The binder covered an acidic surface made of strands, a short helix and neighbouring loops, with hydrophobic side chains set among the charges. The target was an MD-2-related lipid-recognition domain-containing protein from Darwinula stevensoni, and the binder was a 124-residue nanobody. All structures and outcomes were computed, and none was measured in the laboratory.

Target sequence: MKVFIFLFCSIATAFATEGWVDCGGSASDHGLDISDCPRVPCVFSHGDQFTITGTFTSNVESRTLVPYALITAGGIELDITELLGIDENACNDLVTGDCPIQAGEDLVYRTSGTIIDIPGVSGDLIVTMILAGDNGEDDPLTCAEVHFYIE

Starting nanobody: QVQLVESGGGLVQAGDSLRLACAASGITPSDYAMGWFRQAPGKEREYIARIRASGIVAYYADSVKGRYTISRDNAKNTAYLQMNSLKPEDTANYYCAAILIFIRSTEPEYWAYWGQGTQVTVSS

Here is the predicted structure of the unmutated complex.
Amino acid sequence: MKVFIFLFCSIATAFATEGWVDCGGSASDHGLDISDCPRVPCVFSHGDQFTITGTFTSNVESRTLVPYALITAGGIELDITELLGIDENACNDLVTGDCPIQAGEDLVYRTSGTIIDIPGVSGDLIVTMILAGDNGEDDPLTCAEVHFYIE
Amino acid sequence: QVQLVESGGGLVQAGDSLRLACAASGITPSDYAMGWFRQAPGKEREYIARIRASGIVAYYADSVKGRYTISRDNAKNTAYLQMNSLKPEDTANYYCAAILIFIRSTEPEYWAYWGQGTQVTVSS
Repeated sequence: MKVFIFLFCSIATAFATEGWVDCGGSASDHGLDISDCPRVPCVFSHGDQFTITGTFTSNVESRTLVPYALITAGGIELDITELLGIDENACNDLVTGDCPIQAGEDLVYRTSGTIIDIPGVSGDLIVTMILAGDNGEDDPLTCAEVHFYIE
Repeated sequence: QVQLVESGGGLVQAGDSLRLACAASGITPSDYAMGWFRQAPGKEREYIARIRASGIVAYYADSVKGRYTISRDNAKNTAYLQMNSLKPEDTANYYCAAILIFIRSTEPEYWAYWGQGTQVTVSS
């Protein structure tokens, strides 16, 4: 019974993380999977490795693709992308599709990183995950808000 | 002790280009993003550009997008600002600054280190 429903709903994707929030962007059909996280909050400890898979259809051309991982702590916005060890040229992490991205193209993005210890950043947090094209992070291709709990 | 030293300012005509340099010492390049601010007489200091520690990703204020390019050479611990199509409105004292890589702020008080500035004057 449950296996039949899974096959009917998601042929291209085995499992996706439930409970993340689409915060916009120009792309359509945005899907997100975070390793070891069937449903938010995604629980990790410092030193854990993670893999993020994003699927989307781009509605614009873009020569570039840049990832962002943003949080707010103590009223300050932080960009933790560089600290997570994510490749800053997200074109290198496309497993389906290539840069330059064409309008109408279906893309699969996959990246891996490590949960690092950032002073004052633990417990419940919302990470805003963005893939930005040529128009920058204020007009991104994808935006996802994901609830994490960092032990 | 940290030191940021700007160079390359001067007097130019509208439409000209200039390249500013910021030689840093006493910081580890991988720990800091670098940026440029400017201050015209009687105005507040304006954020204009930032580059990630890797040198791969840059950010620009709308006032300079398409005309300015920030870059860095981490082997020389030096950041650059290429300014093209200069306008009289770009006349200002230009400051190099450094911020910890994870702090995402354009407000001057969050930037840890500052140069003394280099003057750029663009005449009509």

Numbering is sequential along each chain and follows no antibody scheme. In the starting model, the nanobody's CDR2 loop met target residues including V66, D79, E82 and E88, while CDR3 ran along the target strand from I76 to D79. Each step edited binder residues in the parent, the best design at that point.

## Step 1: R52Y and Y110V

Binder R52, in CDR2, formed salt bridges with target D79 and E88, hydrogen-bonded to the P67 backbone and lay against E82. Y110, in CDR3, rested on target I76. If R52Y and Y110V were made, binding would probably be severely compromised. The variant could not be placed reliably on the target. Removing a positive charge from between acidic residues was a plausible cause, although the smaller side chain at 110 may have contributed.

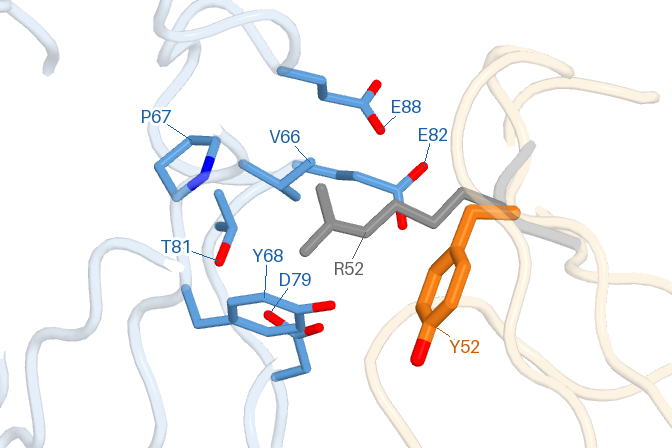
R52Y laid onto the parent's pose near target P67, D79 and E88, with the old side chain gray, the new one orange and target residues blue. Throughout, dashed lines are the polar contacts of just the one model drawn; the text goes by what most predictions agree on, which may be fewer bonds.

## Step 2: I101R and R104K

In CDR3, I101 touched target E82 and L83. R104 lay against L70 and the E77 to D79 stretch, paired its backbone with E77, and formed salt bridges with E77 and E137. The I101R/R104K variant was predicted to bind the target better and became the parent. R101 contacted E82, while K104 kept the backbone bond and the E137 salt bridge. Binder S54 gained a backbone hydrogen bond to E82, and binder I56 reached E88. A positive side chain may have suited E82 better than a hydrocarbon, but neither edit was tested alone.

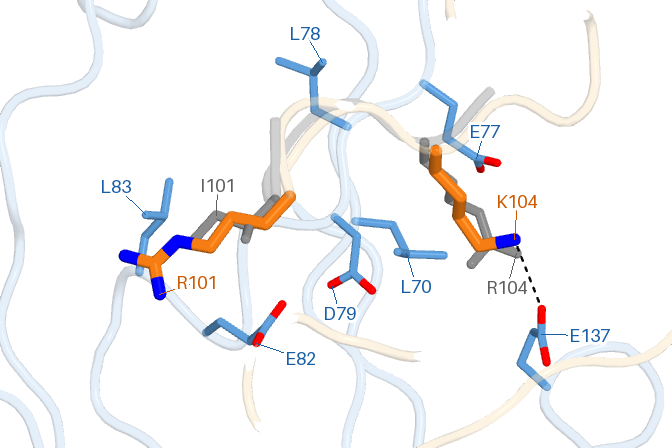
I101R and R104K with target E77, E82, L83 and E137.

## Step 3: R101P and K104R

R101 rested on target E82, and K104 engaged L70, E77, D79 and E137. Predicted binding by the R101P/K104R variant trailed that of the parent. R104 restored the E77 salt bridge, but P101 only grazed E82, and binder A53 and S54 lost their backbone bonds to that glutamate. Weaker engagement of the target helix may have outweighed the added charge pair.

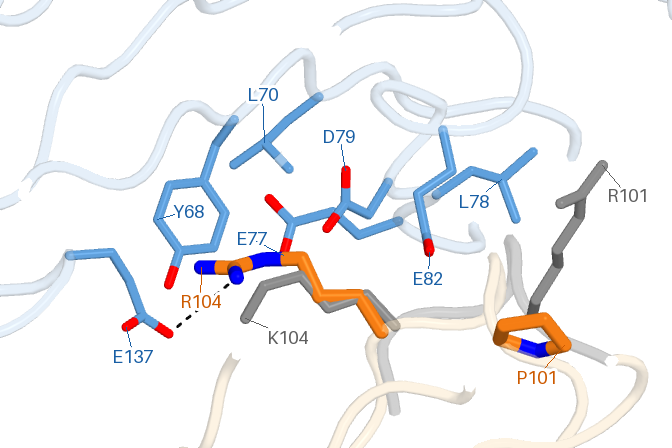
R101P and K104R with target E77, D79, E82 and E137.

## Step 4: Y59W and F102I

Y59, in CDR2, contacted target Y68 and E137 and hydrogen-bonded to D79. F102, in CDR3, lay on L78 and L83 and paired its backbone with D79. Grafting Y59W and F102I onto the parent improved its modelled grip on the target, and both edits were carried forward. W59 merely brushed E137 and D138, while I102 kept L83 and the backbone bond but left L78. The shrinking contacts did not explain the gain. One possibility was that isoleucine, being branched at its beta carbon, favored the extended backbone needed for strand pairing.

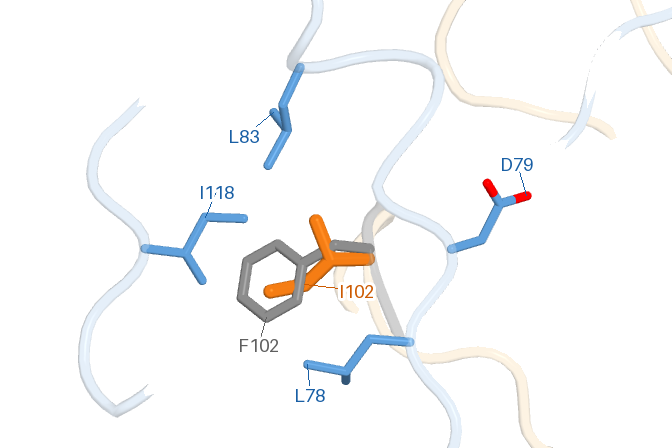
F102I with target L78, D79, L83 and I118.

## Step 5: R101V and I102F

R101 touched target E82, while I102 touched L83 and bonded to the D79 backbone. The predictions flagged R101V with I102F as a possible large loss of affinity. V101 still reached E82, and F102 regained L78, so the interface looked largely intact. Losing the charge beside E82, restoring the bulky ring, or both could have been responsible.

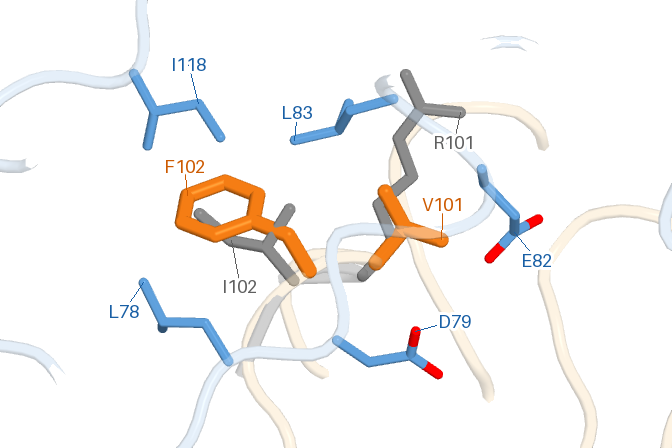
R101V and I102F with target L78, D79, E82 and L83.

## Step 6: R52Y and K104P

R52 bridged target D79 and E88 and, in this parent, also touched T81. K104 paired with the E77 backbone and formed a salt bridge with E137. The computed outcome of R52Y with K104P was a large loss of binding. No dependable binding arrangement emerged. Proline lacks the amide hydrogen used in strand pairing, and tyrosine lacks arginine's charge, so either edit could have undone the interface.

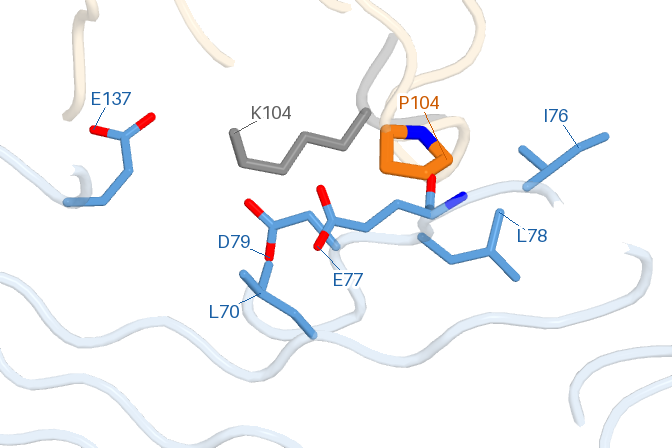
K104P laid onto the parent's pose beside target L70, E77, D79 and E137.

## Step 7: V57L and K104R

V57, in CDR2, sat on target V66, and K104 lay across L70, E77 and D79 while reaching E137. If V57L and K104R were made, binding would probably be greatly weakened. Both larger side chains reached target Y68, and salt bridges appeared from R104 to E77 and from R101 to E82. However, R52 left T81 and E82, and A53 lost its backbone bond to E82. The added bulk may have shifted CDR2 away from the helix.

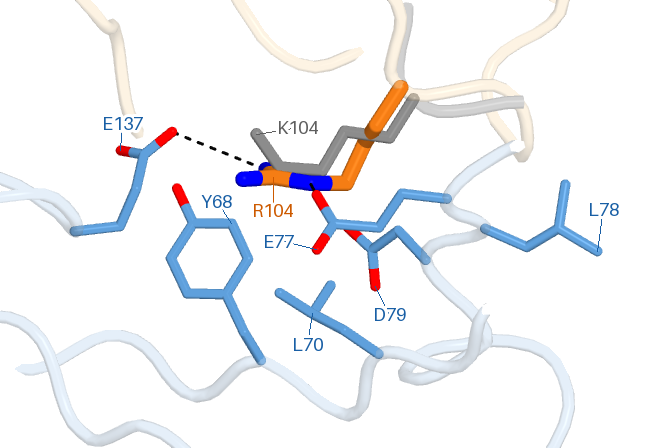
K104R with target Y68, L70, E77 and E137.

## Step 8: R52L and S54M

Beside R52 and its salt bridges, S54 hydrogen-bonded to target E88 and, through its backbone, to E82. The R52L/S54M variant was predicted to bind the target far worse. Its position on the target was left uncertain. Both edits put nonpolar side chains against carboxylates, which probably left those groups without suitable partners.

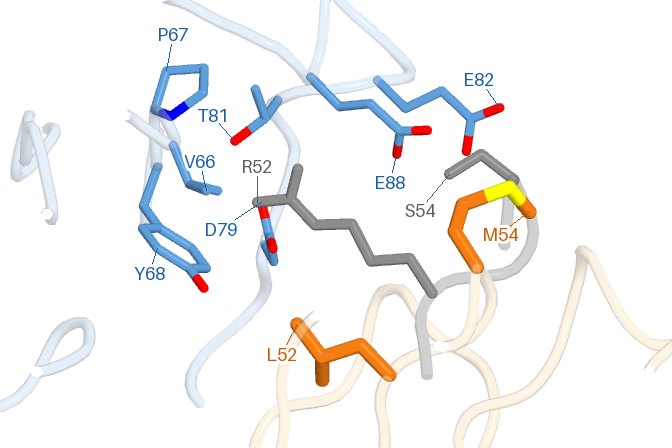
R52L and S54M near target D79, E82 and E88.

## Step 9: R52Y and I56Y

R52 linked target P67, D79 and E88, and I56, also in CDR2, leaned on E88. Modelled binding by the R52Y/I56Y variant fell far short of the parent's. Y52 touched Y68 and hydrogen-bonded to E137, while Y56 contacted V66 and E88 and hydrogen-bonded to N89. These contacts apparently could not replace the R52 salt bridges or the backbone bonds from A53 and S54 to E82, all of which disappeared.

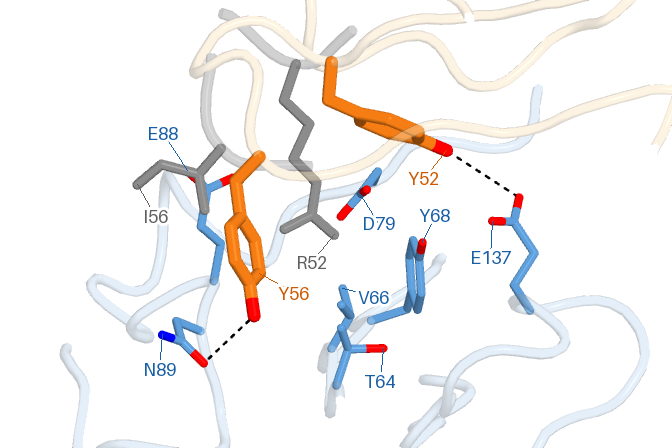
R52Y and I56Y with target V66, Y68, E88, N89 and E137.

## Step 10: R101G and Y110R

R101 lay against target E82, and Y110 against I76. Grafting R101G and Y110R onto the parent sharply loosened its predicted grip. R110 still touched I76, but G101 made no lasting contact. Although I102 picked up L78 and I80, R52 left T81 and E82, and A53 lost its bond to E82. Removing the side chain at 101 may have loosened the hold on the helix, and arginine may have been a poorer partner for hydrophobic I76.

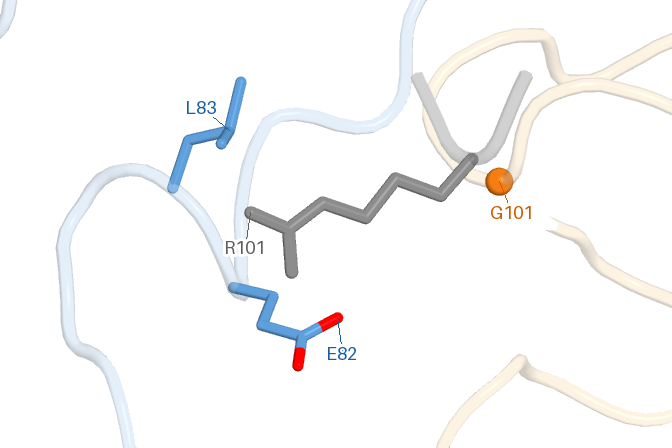
R101G with target E82 and L83.

## Step 11: V57W and R101T

V57 contacted target V66, and R101 contacted E82. The calculations flagged V57W with R101T as a possible major drop in affinity. W57 spread across T64, V66 and Y68 and hydrogen-bonded to Y68, while T101 hydrogen-bonded to E82. These contacts offered no clear explanation. As in earlier steps, the decline accompanied a larger residue at 57 and the removal of arginine at 101.

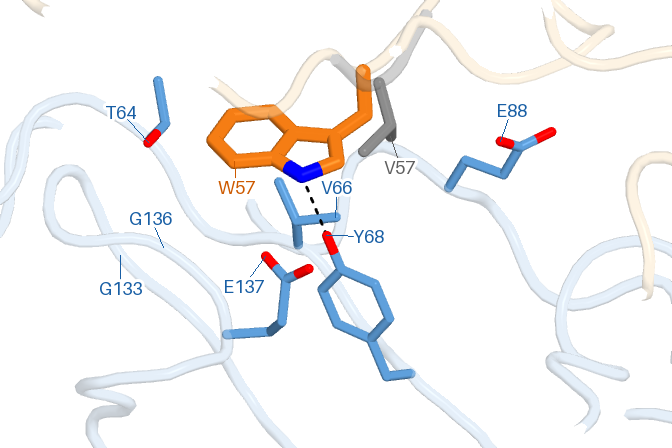
V57W with target T64, V66 and Y68.

## Step 12: A53L and S54Y

A53 and S54 both hydrogen-bonded to target E82 through their backbones, and S54 also bonded to E88. The predicted outcome of A53L with S54Y was a steep loss of binding. The model gave no trustworthy placement for this variant. Small side chains had probably allowed this part of CDR2 to approach the helix closely, and larger ones may not have fitted.

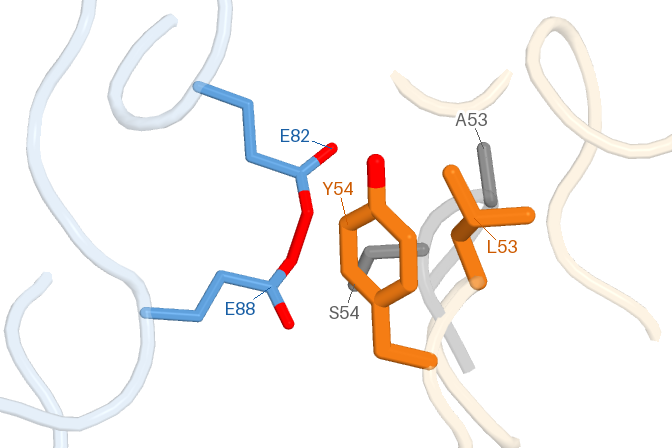
A53L and S54Y near target E82 and E88.

## Step 13: R52N and I102Y

R52 paired with target D79 and E88, while I102 met L83 and the D79 backbone. If R52N and I102Y were made, binding would probably be badly impaired. N52 retained only a hydrogen bond to E88. Y102 kept its predecessor's contacts and added L78, but binder A53, S54 and R101 all lost E82. A short, neutral amide seemed unable to span the acidic residues as arginine had, though the ring at 102 may also have been costly.

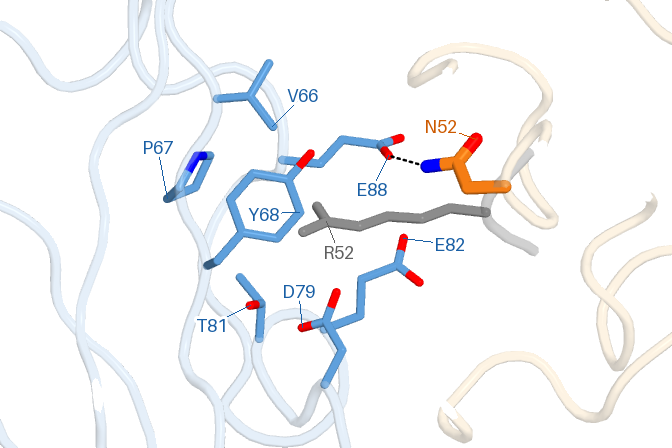
R52N with target P67, D79, E82 and E88.

## Step 14: I56M and K104N

I56 touched target E88. K104 contacted L70, E77 and D79, paired with the E77 backbone and formed a salt bridge with E137. The I56M/K104N variant was predicted to bind about as well as the parent, which was retained. M56 stayed on E88. N104 gave up L70 and E137 but kept the backbone pairing and added a hydrogen bond to E77. The E137 salt bridge therefore appeared dispensable, unless methionine compensated for its loss.

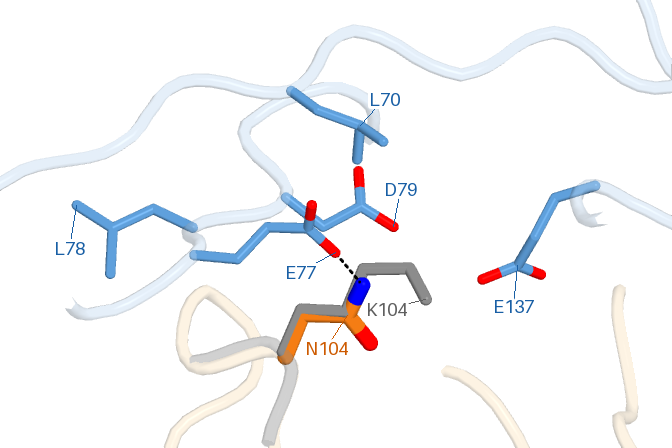
K104N with target L70, E77, D79 and E137.

## Step 15: R52G and I102L

R52 contacted target P67, D79, T81, E82 and E88, and I102 sat on L83 while paired with D79. Computed binding by the R52G/I102L variant lagged far behind that of the parent. L102 kept the pairing and reached L78, I80 and L83, and R101 formed a salt bridge with E82. G52, however, held no stable contact, and A53 and S54 lost their bonds to E82. Wider hydrophobic contact apparently did not make up for the missing arginine.

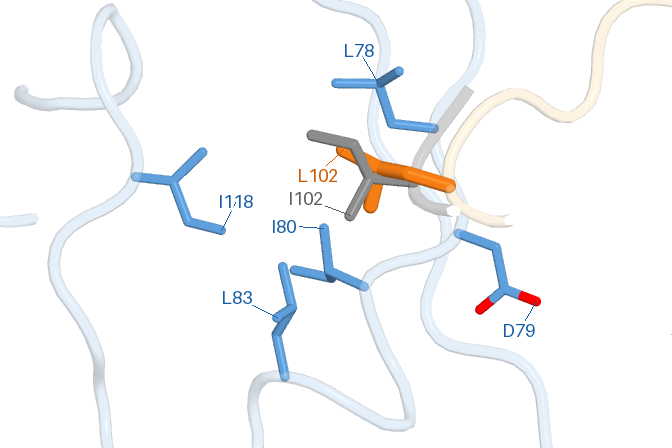
I102L with target L78, D79, I80 and L83.

## Step 16: R52K and I102L

R52 held both target D79 and E88, along with the P67 backbone, and I102 engaged L83 and D79. Grafting R52K and I102L onto the parent loosened its predicted grip, though less than in step 15. K52 kept the D79 salt bridge and touched Y68 but lost E88 and P67, and the backbone bonds from A53 and S54 to E82 were again absent. L102 behaved as before. Since both steps shared I102L, the comparison favored lysine over glycine at 52, probably because of its charge.

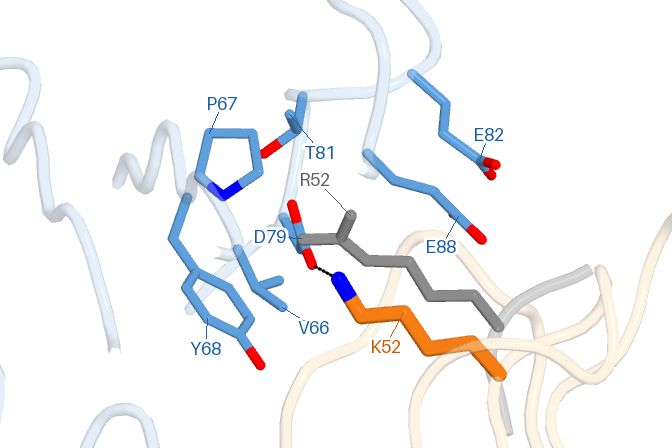
R52K with target P67, Y68, D79 and E88.

## The best design

The best design was the step 4 variant, carrying Y59W, I101R, F102I and R104K. It was predicted to bind better than the starting nanobody, and its interface was modelled with confidence.

Final nanobody: QVQLVESGGGLVQAGDSLRLACAASGITPSDYAMGWFRQAPGKEREYIARIRASGIVAWYADSVKGRYTISRDNAKNTAYLQMNSLKPEDTANYYCAAILRIIKSTEPEYWAYWGQGTQVTVSS

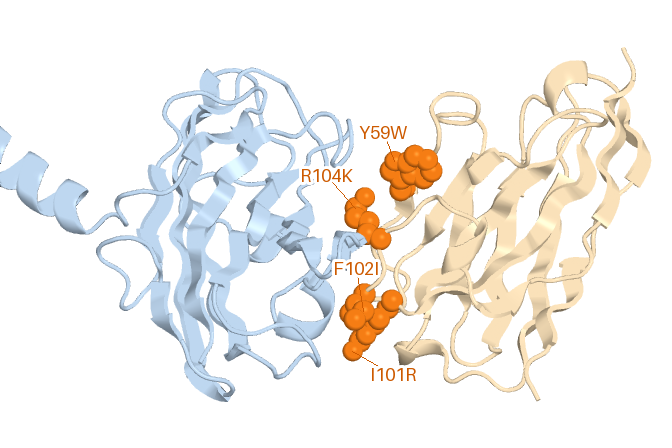
The final complex, with the target pale blue, the binder pale orange and side chains that differ from the start shown as orange spheres.

## What the predictions favored

The predictions favored arginine at binder position 52, where its long side chain and forked, charged tip could engage target D79, E88 and the P67 backbone together. Every variant lacking it fared worse, although each carried another edit. Small residues at 53 and 54, with backbones bonded to target E82, were also preferred, as was a compact valine at 57 on target V66.

In CDR3, the preferred arrangement paired the backbones of 102 and 104 with target D79 and E77. It placed arginine at 101 beside E82, isoleucine at 102 on L83, and tyrosine at 110 on I76. Lysine or asparagine at 104 appeared acceptable, as did isoleucine or methionine at 56. Because edits came in pairs, these individual preferences remained inferences.

The predictions disfavored neutral residues at 52, added bulk at 53, 54 or 57, and proline in the contacting stretch of CDR3. Extra contacts with target Y68 or L78 did not rescue any variant, and designs that lost the CDR2 backbone bonds to E82 consistently had weaker predicted binding.